# Tuning a nanobody against a bacterial protein annotated as NMDAR2C

The target was a bacterial protein annotated as the N-methyl-D-aspartate receptor NMDAR2C subunit.

Target sequence: MIAIAHWQKTWQQLGAEGNVELYELICARYAEPHRRYHTLQHLNECFNHFEQIREQATHPPEVELAIWFHDAIYELASKDNEQKSAEWVRTSVIAHGLPEAIGDRVYSLIMATKHDAIPTSRDAEVLVDVDLGILAAEPERFDEYEQQVRAEYKWVPELIYRRERGKILKGLMGRSQIYSTPLFQDRYEAKARQNLIRSLTKLT

Starting nanobody, numbered sequentially along the chain: QLQLVESGGGLVQAGGSMRLSCAASGSIRGYFLGWHRQAPGKQRELVAAILGGTTNYDDSVKGRFTISRDNTKNTVYLQMNSLKVEDTAVYYCARDTEDTPFFEYWGQGTQVTVSS

Modelled complex:
């Protein structure tokens, strides 16, 4: 759950005391008025998904730190949100007096959430699967998520939005497996595909 | 250009079953495929869709209709069970394109008439 105690626990497990002002800045970013899906609700859902698979992570507190930061910078017209978020966590790790290697690994985890790249480490697989956990939500929550994403892109004309969104969903459906981890393949794959095809029928 | 040809329509009594087929002149593997229907005086509506191994159905046909496909025969099927008079319509097969999810290729349609 999103709380200062959870922030502190993440940093303590890495060997530092979490900066309170940074926590407040992170929370303020996820509360920005243009955000509809990429909010504190999204963070909380990611942490809930991560709790199911935590023991499969190589560095669980590094994955948690990546969750905190992965959408911390989210500008709707920007192509480099993930890179800026990854840079922010890397400088924050150094500022907390932690080894640069931790920052470099967390940077790489966030970069894996950017796009169509295939995760190349277990922790990247875990983080990307956690970020995609919303796809396997109950239909009511998934439909709400779709509305939240549409609202973030409300300036985009309807036909263009439907075409580009449909391409993204069709791309996910075209993968042999949406999720990389066996646990999420077993628990989430079928639910996600049902949600995605239902959304595709609405967009066409 | 891709051609889609429906077959298997006709007259059936309420409660009966019917299987529609849609032969494609090219590949259907990896494409979004759907069966639509249009009753007299009504708008065309999507009743069943398939992408990969995943299917989706309109609420009015769930549990009664089954969409399936055979990639080696480039054929899409619609098994219709427990037919109702309200299922009377022209049924169309459709496929999307490589670049968009929109149904761009359409068959000519096959008439299904359910008598009481």
């Amino acid at each position: 759950m999103i709380a200062i105690a959870h922030w502190q626990k993440t940093w303590q497990q890495l060997g530092a005391e979490g900066n309170v002002e940074l926590y407040e800045l992170i929370c303020a970013r996820y509360a920005e008025p243009h955000r509809r899906y990429h909010t504190l609700q999204h963070l909380n859902e990611c942490f809930n998904h991560f709790e199911q698979i935590r023991e499969q992570a190589t560095h669980p507190p590094e994955v948690e730190l990546a969750i905190w930061f992965h959408d911390a910078i989210y500008e709707l017209a920007s192509k480099d949100n993930e890179q800026k978020s990854a840079e922010w966590v890397r400088t924050s790790v150094i500022a907390h007096g932690l080894p640069e290697a931790i920052g470099d690994r967390v940077y790489s985890l966030i970069m894996a959430t950017k796009h169509d790249a295939i995760p190349t480490s277990r922790d990247a697989e875990v983080l990307v699967d956690v970020d995609l956990g919303i796809l396997a939500a109950e239909p009511e929550r998934f439909d709400e998520y779709e509305q939240q994403v549409r609202a973030e892109y409300k300036w985009v004309p309807e036909l263009i939005y439907r075409r580009e969104r449909g391409k993204i969903l069709k791309g996910l459906m075209g993968r042999s497996q949406i999720y990389s981890t066996p646990l999420f393949q077993d628990r989430y794959e079928a639910k996600a595909r049902q949600n995605l095809i239902r959304s595709l029928t609405k967009l066409t | 250009q891709l051609q889609l040809v429906e077959s298997g329509g006709g007259l059936v009594q309420a409660g009966g079953s019917m299987r529609l087929s849609c032969a494609a002149s090219g590949s259907i593997r990896g494409y979004f495929l759907g069966w639509h229907r249009q009753a007299p005086g009504k708008q065309r509506e999507l009743v069943a869709a398939i992408l990969g191994g995943t299917t989706n159905y309109d609420d009015s046909v769930k549990g009664r209709f089954t969409i399936s496909r055979d990639n080696t025969k480039n054929t899409v099927y619609l098994q219709m069970n427990s037919l109702k008079v309200e299922d009377t319509a022209v049924y169309y097969c459709a496929r999307d394109t490589e670049d968009t999810p929109f149904f761009e290729y359409w068959g000519q349609g096959t008439q299904v008439t359910v008598s009481s």

All structures and effects on binding described here were computed, and none has been tested experimentally.

1. The paired changes p.Thr100Arg and p.Phe102Asn, both in the nanobody's CDR3 loop, sharply reduced predicted binding. Thr100 had only grazed the target's Lys170, but Phe102 had rested against target residues Leu159, Arg162, Arg163 and Thr204. The variant could not be placed reliably on the target. Losing the aromatic ring and adding positive charge near a lysine were both plausible causes, and the round could not separate them. The starting design remained the current lead.

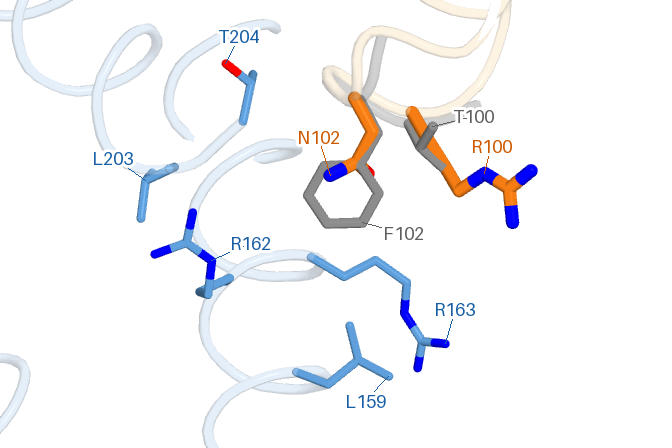
The p.Thr100Arg and p.Phe102Asn changes near target Leu159, Arg162, Arg163 and Thr204, with old side chains in gray, new ones in orange and target residues in blue. Each close-up shows one of several predicted models, with close polar atoms joined by dashes; the text follows the consensus of the predictions, so the two can differ.

2. Combining p.Ala49Lys in CDR2 with p.Phe103Asn in CDR3 made predicted binding much weaker. Ala49 had lightly touched the target's Ile197 and Thr201, while Phe103 had leaned on its Thr204. No convincing complex emerged, and both changes were dropped. A long, charged lysine may have crowded the interface, or asparagine may have been a poor substitute for the ring.

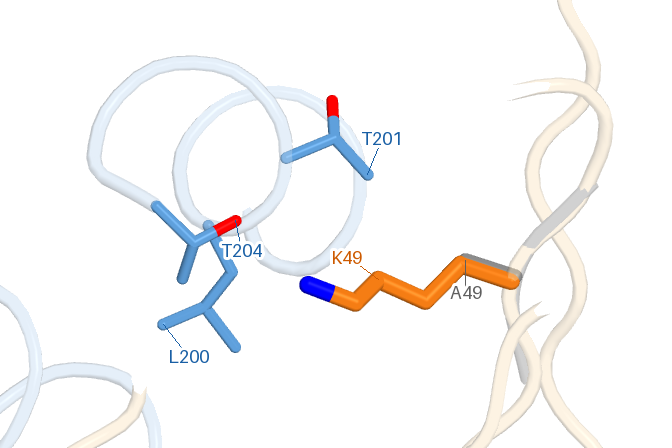
The p.Ala49Lys change, laid onto the earlier design's pose beside target Leu200, Thr201 and Thr204.

3. With p.Pro101Gly in CDR3, predicted binding was essentially unchanged. Proline had packed against the target's Gly166 and Thr204, whereas glycine only brushed its Lys170, Leu200 and Thr204. Binder Thr54 also lost contact with target Met173, as did binder Phe102 with target Leu159. New hydrogen bonds may have compensated: binder Asn56 reached target Thr201, and bonds involving the backbone linked binder Glu98 and Thr100 to target Lys170 and Lys167, respectively. The current lead kept its proline.

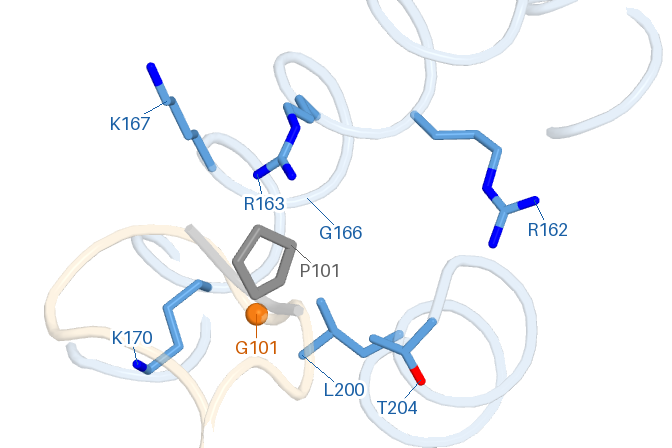
The p.Pro101Gly change among target Gly166, Lys167, Lys170, Leu200 and Thr204.

4. Computed binding stayed about level with p.Ile50Val in CDR2 and p.Phe102Met in CDR3. Either residue at position 50 made only glancing contact with target Ile197. Methionine kept Phe102's contact with target Thr204 but lost those with Leu159, Arg162 and Arg163, while binder Pro101 gained packing against target Leu200. The ring therefore seemed replaceable by another hydrophobic group, at least in this pairing. Neither change was carried forward.

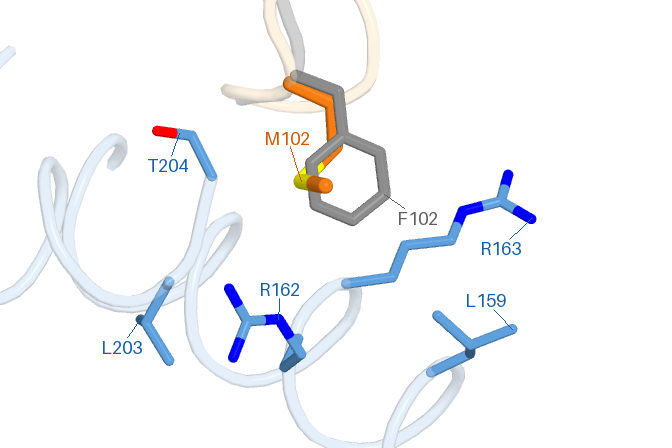
The p.Phe102Met change beside target Leu159, Arg162, Arg163 and Thr204.

5. The CDR3 change p.Pro101Glu was predicted to impair binding severely. Proline's contacts with target Gly166 and Thr204 gave way to no dependable binding arrangement, and the change was discarded. Glutamate might seem a natural partner for the target's nearby arginines and lysines. Since glycine had been tolerated, however, the likelier problem was fitting a larger, charged group so close to the target helix.

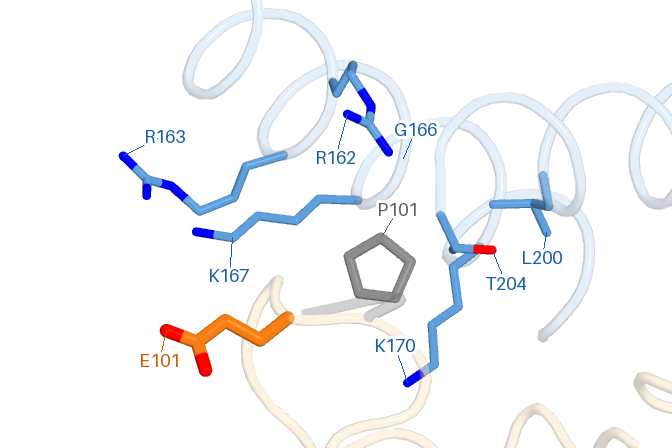
The p.Pro101Glu change, superimposed on the earlier pose near target Arg163, Gly166, Lys170 and Thr204.

6. In CDR1, p.Phe32Val sent computed binding steeply down. Phe32 had covered Ile197, Leu200, Thr201 and Thr204, which line one face of a target helix. With valine, the nanobody had no well-defined position on the target. This short side chain branches right next to the backbone, at the beta carbon, and may have had an unsuitable shape despite being hydrophobic. Phe32 stayed.

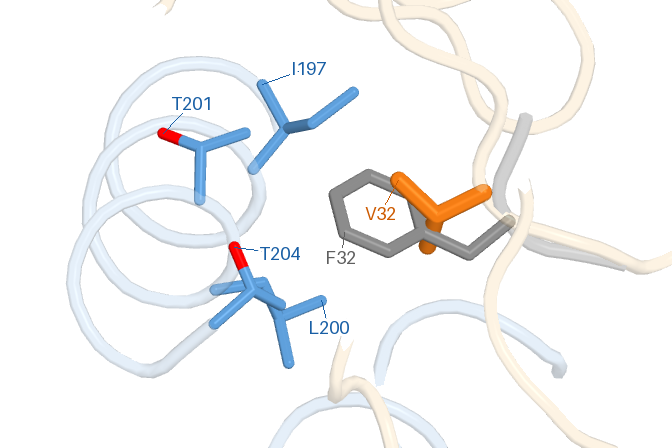
The p.Phe32Val change facing target Ile197, Leu200, Thr201 and Thr204.

7. Predicted binding was greatly reduced by p.Glu104Asp in CDR3. Glu104 had made no consistent contact with the target, yet shortening it by one carbon while keeping its charge left no credible complex. The contacts did not explain this result, although an effect on the loop's shape was possible. The current lead retained glutamate.

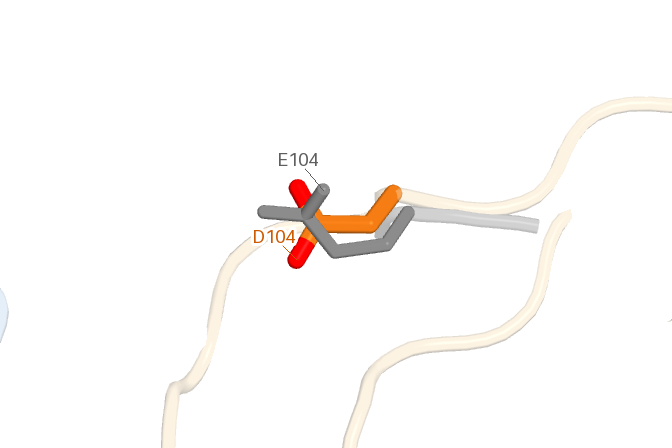
The p.Glu104Asp change, with no target residue near enough to draw.

8. With p.Phe32Arg in CDR1, predicted binding was far weaker. The ring that had lain across target Ile197, Leu200, Thr201 and Thr204 was gone, and the nanobody's placement became uncertain. Arginine's charge was probably unwelcome on this largely nonpolar patch, especially with the target's Lys170 nearby. The change was not kept.

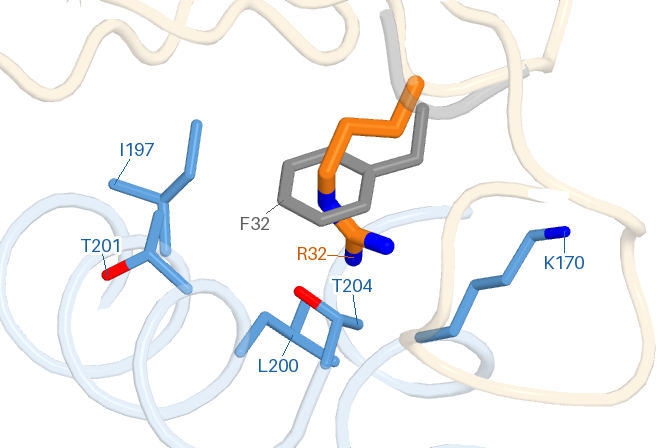
The p.Phe32Arg change, overlaid on the earlier pose with target Lys170, Ile197, Leu200, Thr201 and Thr204.

9. Together, p.Phe32Leu in CDR1 and p.Thr100Ser in CDR3 improved predicted binding. Leu32 packed only against target Ile197, a smaller footprint than phenylalanine's, and binder Asn56 lost its packing against target Thr201. However, where Thr100 had merely skimmed target Lys170, Ser100 formed a backbone hydrogen bond with it and also rested on target Arg163. Leucine may have preserved enough hydrophobic contact while serine let the loop settle closer, but neither could be credited alone. Both changes entered the current lead.

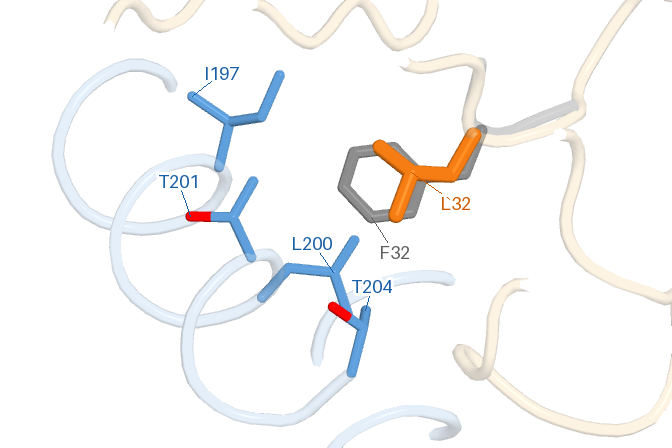
The p.Phe32Leu change alongside target Ile197, Leu200, Thr201 and Thr204.

10. Computed binding went down with p.Pro101Ser in CDR3. Serine sat against target Gly166 just as proline had, and binder Asn56 even gained a hydrogen bond to target Thr201, so the contacts did not account for the decline. Taken with the glycine and glutamate results, it suggested that polar side chains suited this position poorly. Proline was retained.

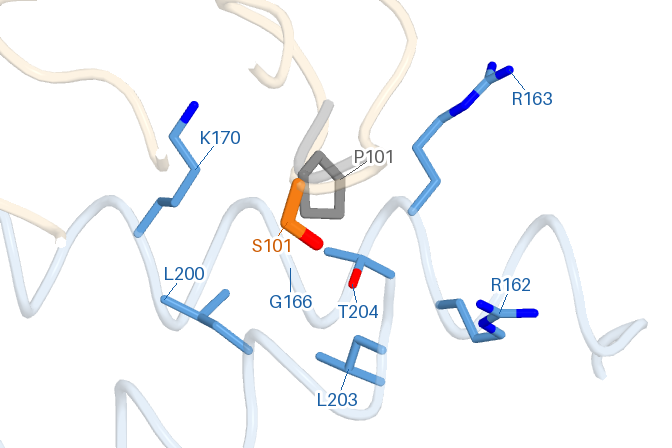
The p.Pro101Ser change near target Gly166, Lys170, Leu203 and Thr204.

11. The CDR2 change p.Thr55Leu was predicted to impair binding. The backbone hydrogen bond to target Gln194 survived, consistent with a bond that needs no particular side chain at position 55. The losses came elsewhere, as binder Asn56 came off target Arg198 and binder Ser100 came off target Arg163. Leucine may have shifted how the nanobody sat, and the current lead kept Thr55.

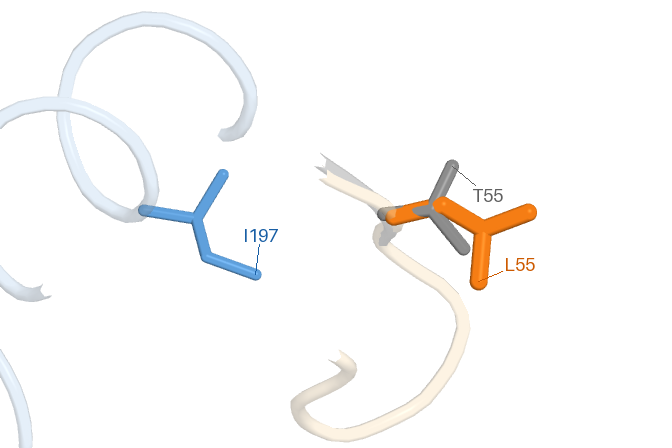
The p.Thr55Leu change, shown with target Ile197.

12. Predicted binding was stronger with p.Thr54Phe, also in CDR2. Threonine had contacted target Met173, Arg193, Gln194 and Ile197, whereas phenylalanine lay against target Ala190, Arg193 and Ile197. Its broad ring plausibly suited those nonpolar side chains and the hydrocarbon stem of the arginine. Binder Asn56 gained a hydrogen bond to target Thr201, although packing was lost between binder Leu32 and target Ile197 and between binder Ser100 and target Arg163. This variant became the current lead.

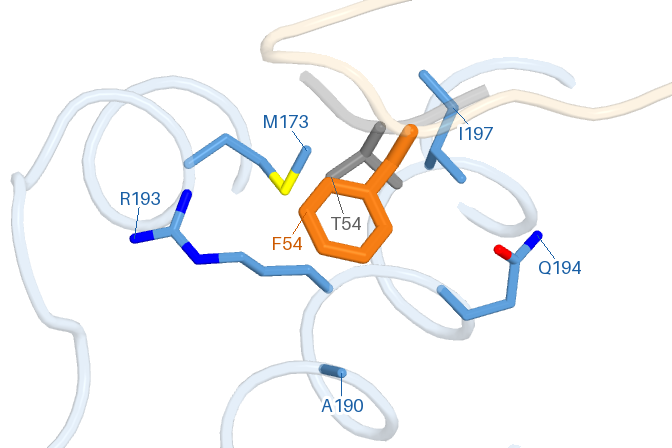
The p.Thr54Phe change among target Met173, Ala190, Arg193, Gln194 and Ile197.

13. In CDR1, p.Gly30Asn was predicted to improve binding. Neither glycine nor asparagine touched the target consistently, so the contacts offered no explanation. Replacing a flexible glycine can restrict the shapes a loop adopts, though that remained a guess here. Asn30 was carried forward.

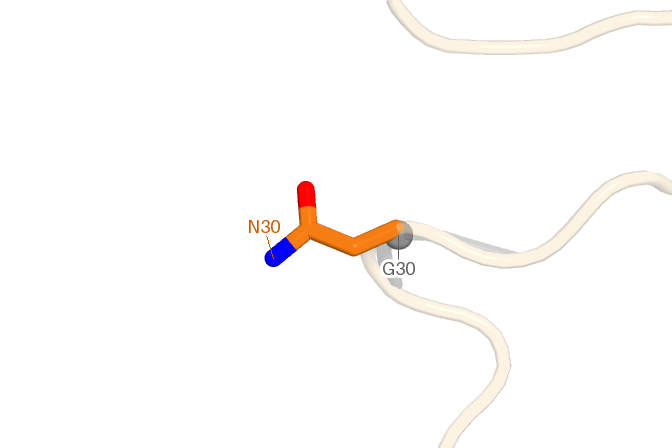
The p.Gly30Asn change, with no target residue within drawing range.

14. Computed binding fell sharply with p.Asp96Phe in CDR3. Asp96 had formed a salt bridge with target Lys170, a residue that also hydrogen-bonded to the loop's backbone. The variant yielded no trustworthy complex, probably because it removed the lysine's charged partner and put a bulky ring in its place. The change was rejected.

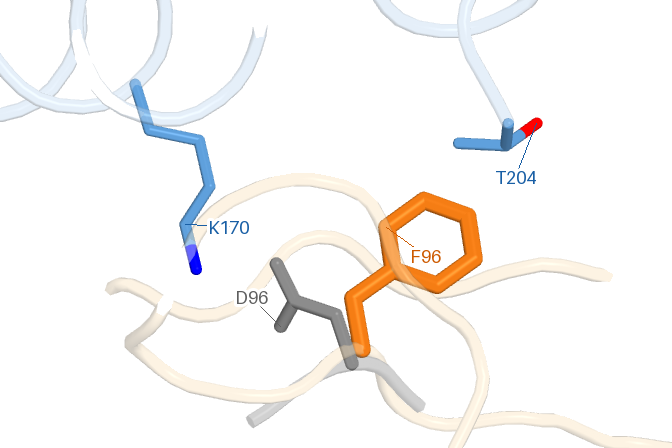
The p.Asp96Phe change, placed on the earlier pose beside target Lys170 and Thr204.

15. The CDR1 change p.Leu32Ile greatly reduced predicted binding. By this stage Leu32 only brushed target Ile197 and Thr204, yet its isomer left the nanobody without a reliable placement. Such light contacts hardly explained the loss. Isoleucine and valine both branch at the beta carbon, unlike leucine and phenylalanine, so that shape may have disturbed the nanobody's own packing. Leu32 remained.

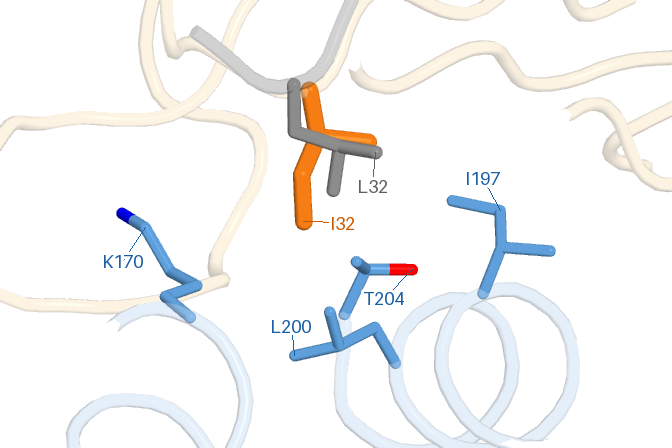
The p.Leu32Ile change near target Lys170, Ile197, Leu200 and Thr204.

16. With p.Leu51Phe in CDR2, computed binding went up. Leucine had rested on target Met173, and phenylalanine kept that contact while extending to target Lys170. Binder Pro101 also gained packing against target Leu203. Aromatic rings often pair well with methionine and with the carbon chain of lysine, which may explain the gain. Phe51 joined the current lead.

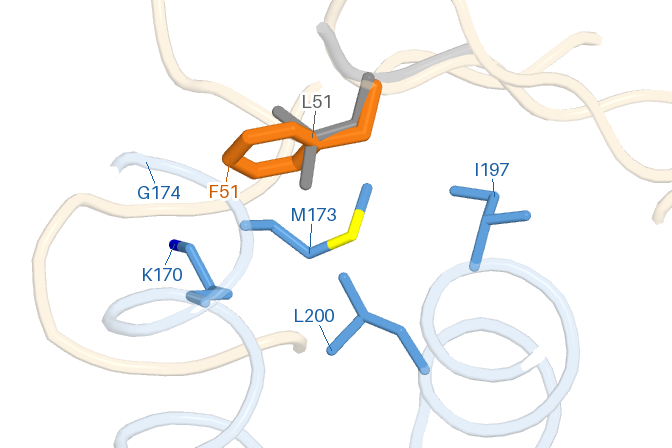
The p.Leu51Phe change beside target Lys170, Met173 and Gly174.

17. Predicted binding became much weaker with p.Phe54Leu in CDR2. Leucine still met target Arg193 and Ile197, but it touched the target's Met173 instead of Ala190. Threonine had likewise contacted Met173 and missed Ala190, suggesting that the ring's reach and flat face mattered more than hydrophobicity alone. Phe54 was kept.

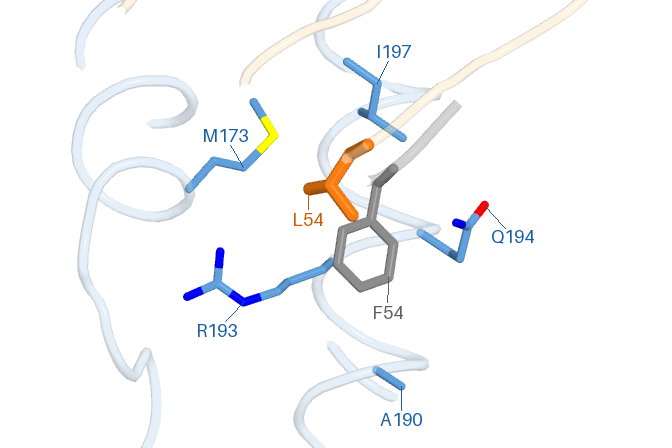
The p.Phe54Leu change facing target Met173, Ala190, Arg193 and Ile197.

18. In CDR3, p.Asp96Asn was predicted to impair binding severely. Asparagine is nearly the same size as aspartate but cannot form its salt bridge with target Lys170, and no convincing bound arrangement was found. Since both a bulky and a similarly sized neutral replacement fared badly, the negative charge was probably what mattered. The current lead kept Asp96.

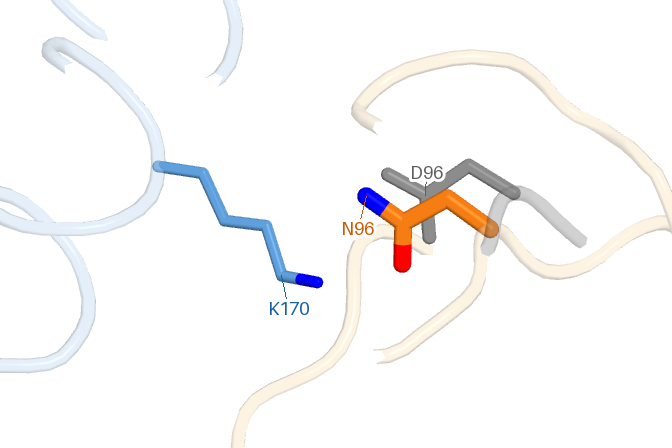
The p.Asp96Asn change next to target Lys170.

The best design overall came from round 16 and carried p.Gly30Asn, p.Phe32Leu, p.Leu51Phe, p.Thr54Phe and p.Thr100Ser. Its predicted binding was far stronger than the starting nanobody's, and its interface was modeled with confidence.

Final sequence: QLQLVESGGGLVQAGGSMRLSCAASGSIRNYLLGWHRQAPGKQRELVAAIFGGFTNYDDSVKGRFTISRDNTKNTVYLQMNSLKVEDTAVYYCARDTEDSPFFEYWGQGTQVTVSS

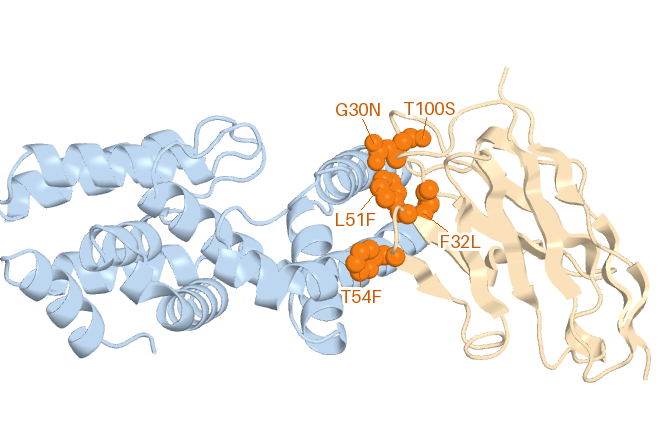
The whole final complex, with the target in pale blue, the nanobody in pale orange and side chains that differ from the start as orange spheres.

On this mostly helical site, the predictions favored a binder that surrounded target Lys170, with a negative charge at Asp96 and backbone hydrogen bonds from Thr97 and Ser100. They also favored aromatic rings in CDR2, with Phe51 against target Lys170 and Met173, and Phe54 against target Ala190, Arg193 and Ile197. Beside these, binder Thr55 and Asn56 hydrogen-bonded to target Gln194 and Thr201, respectively.

Hydrophobic packing completed the modeled interface. Binder Leu32 met target Leu200, framework Leu46 met target Thr201, and binder Pro101, Phe102 and Phe103 covered a patch that included target Leu159, Gly166, Leu203 and Thr204. In the binder, the predictions argued against neutralizing Asp96, placing beta-branched residues or arginine at 32, putting polar side chains at 101, and using leucine at 54 or 55. They also favored asparagine over glycine at 30 and glutamate over aspartate at 104, even though neither position made steady contact with the target.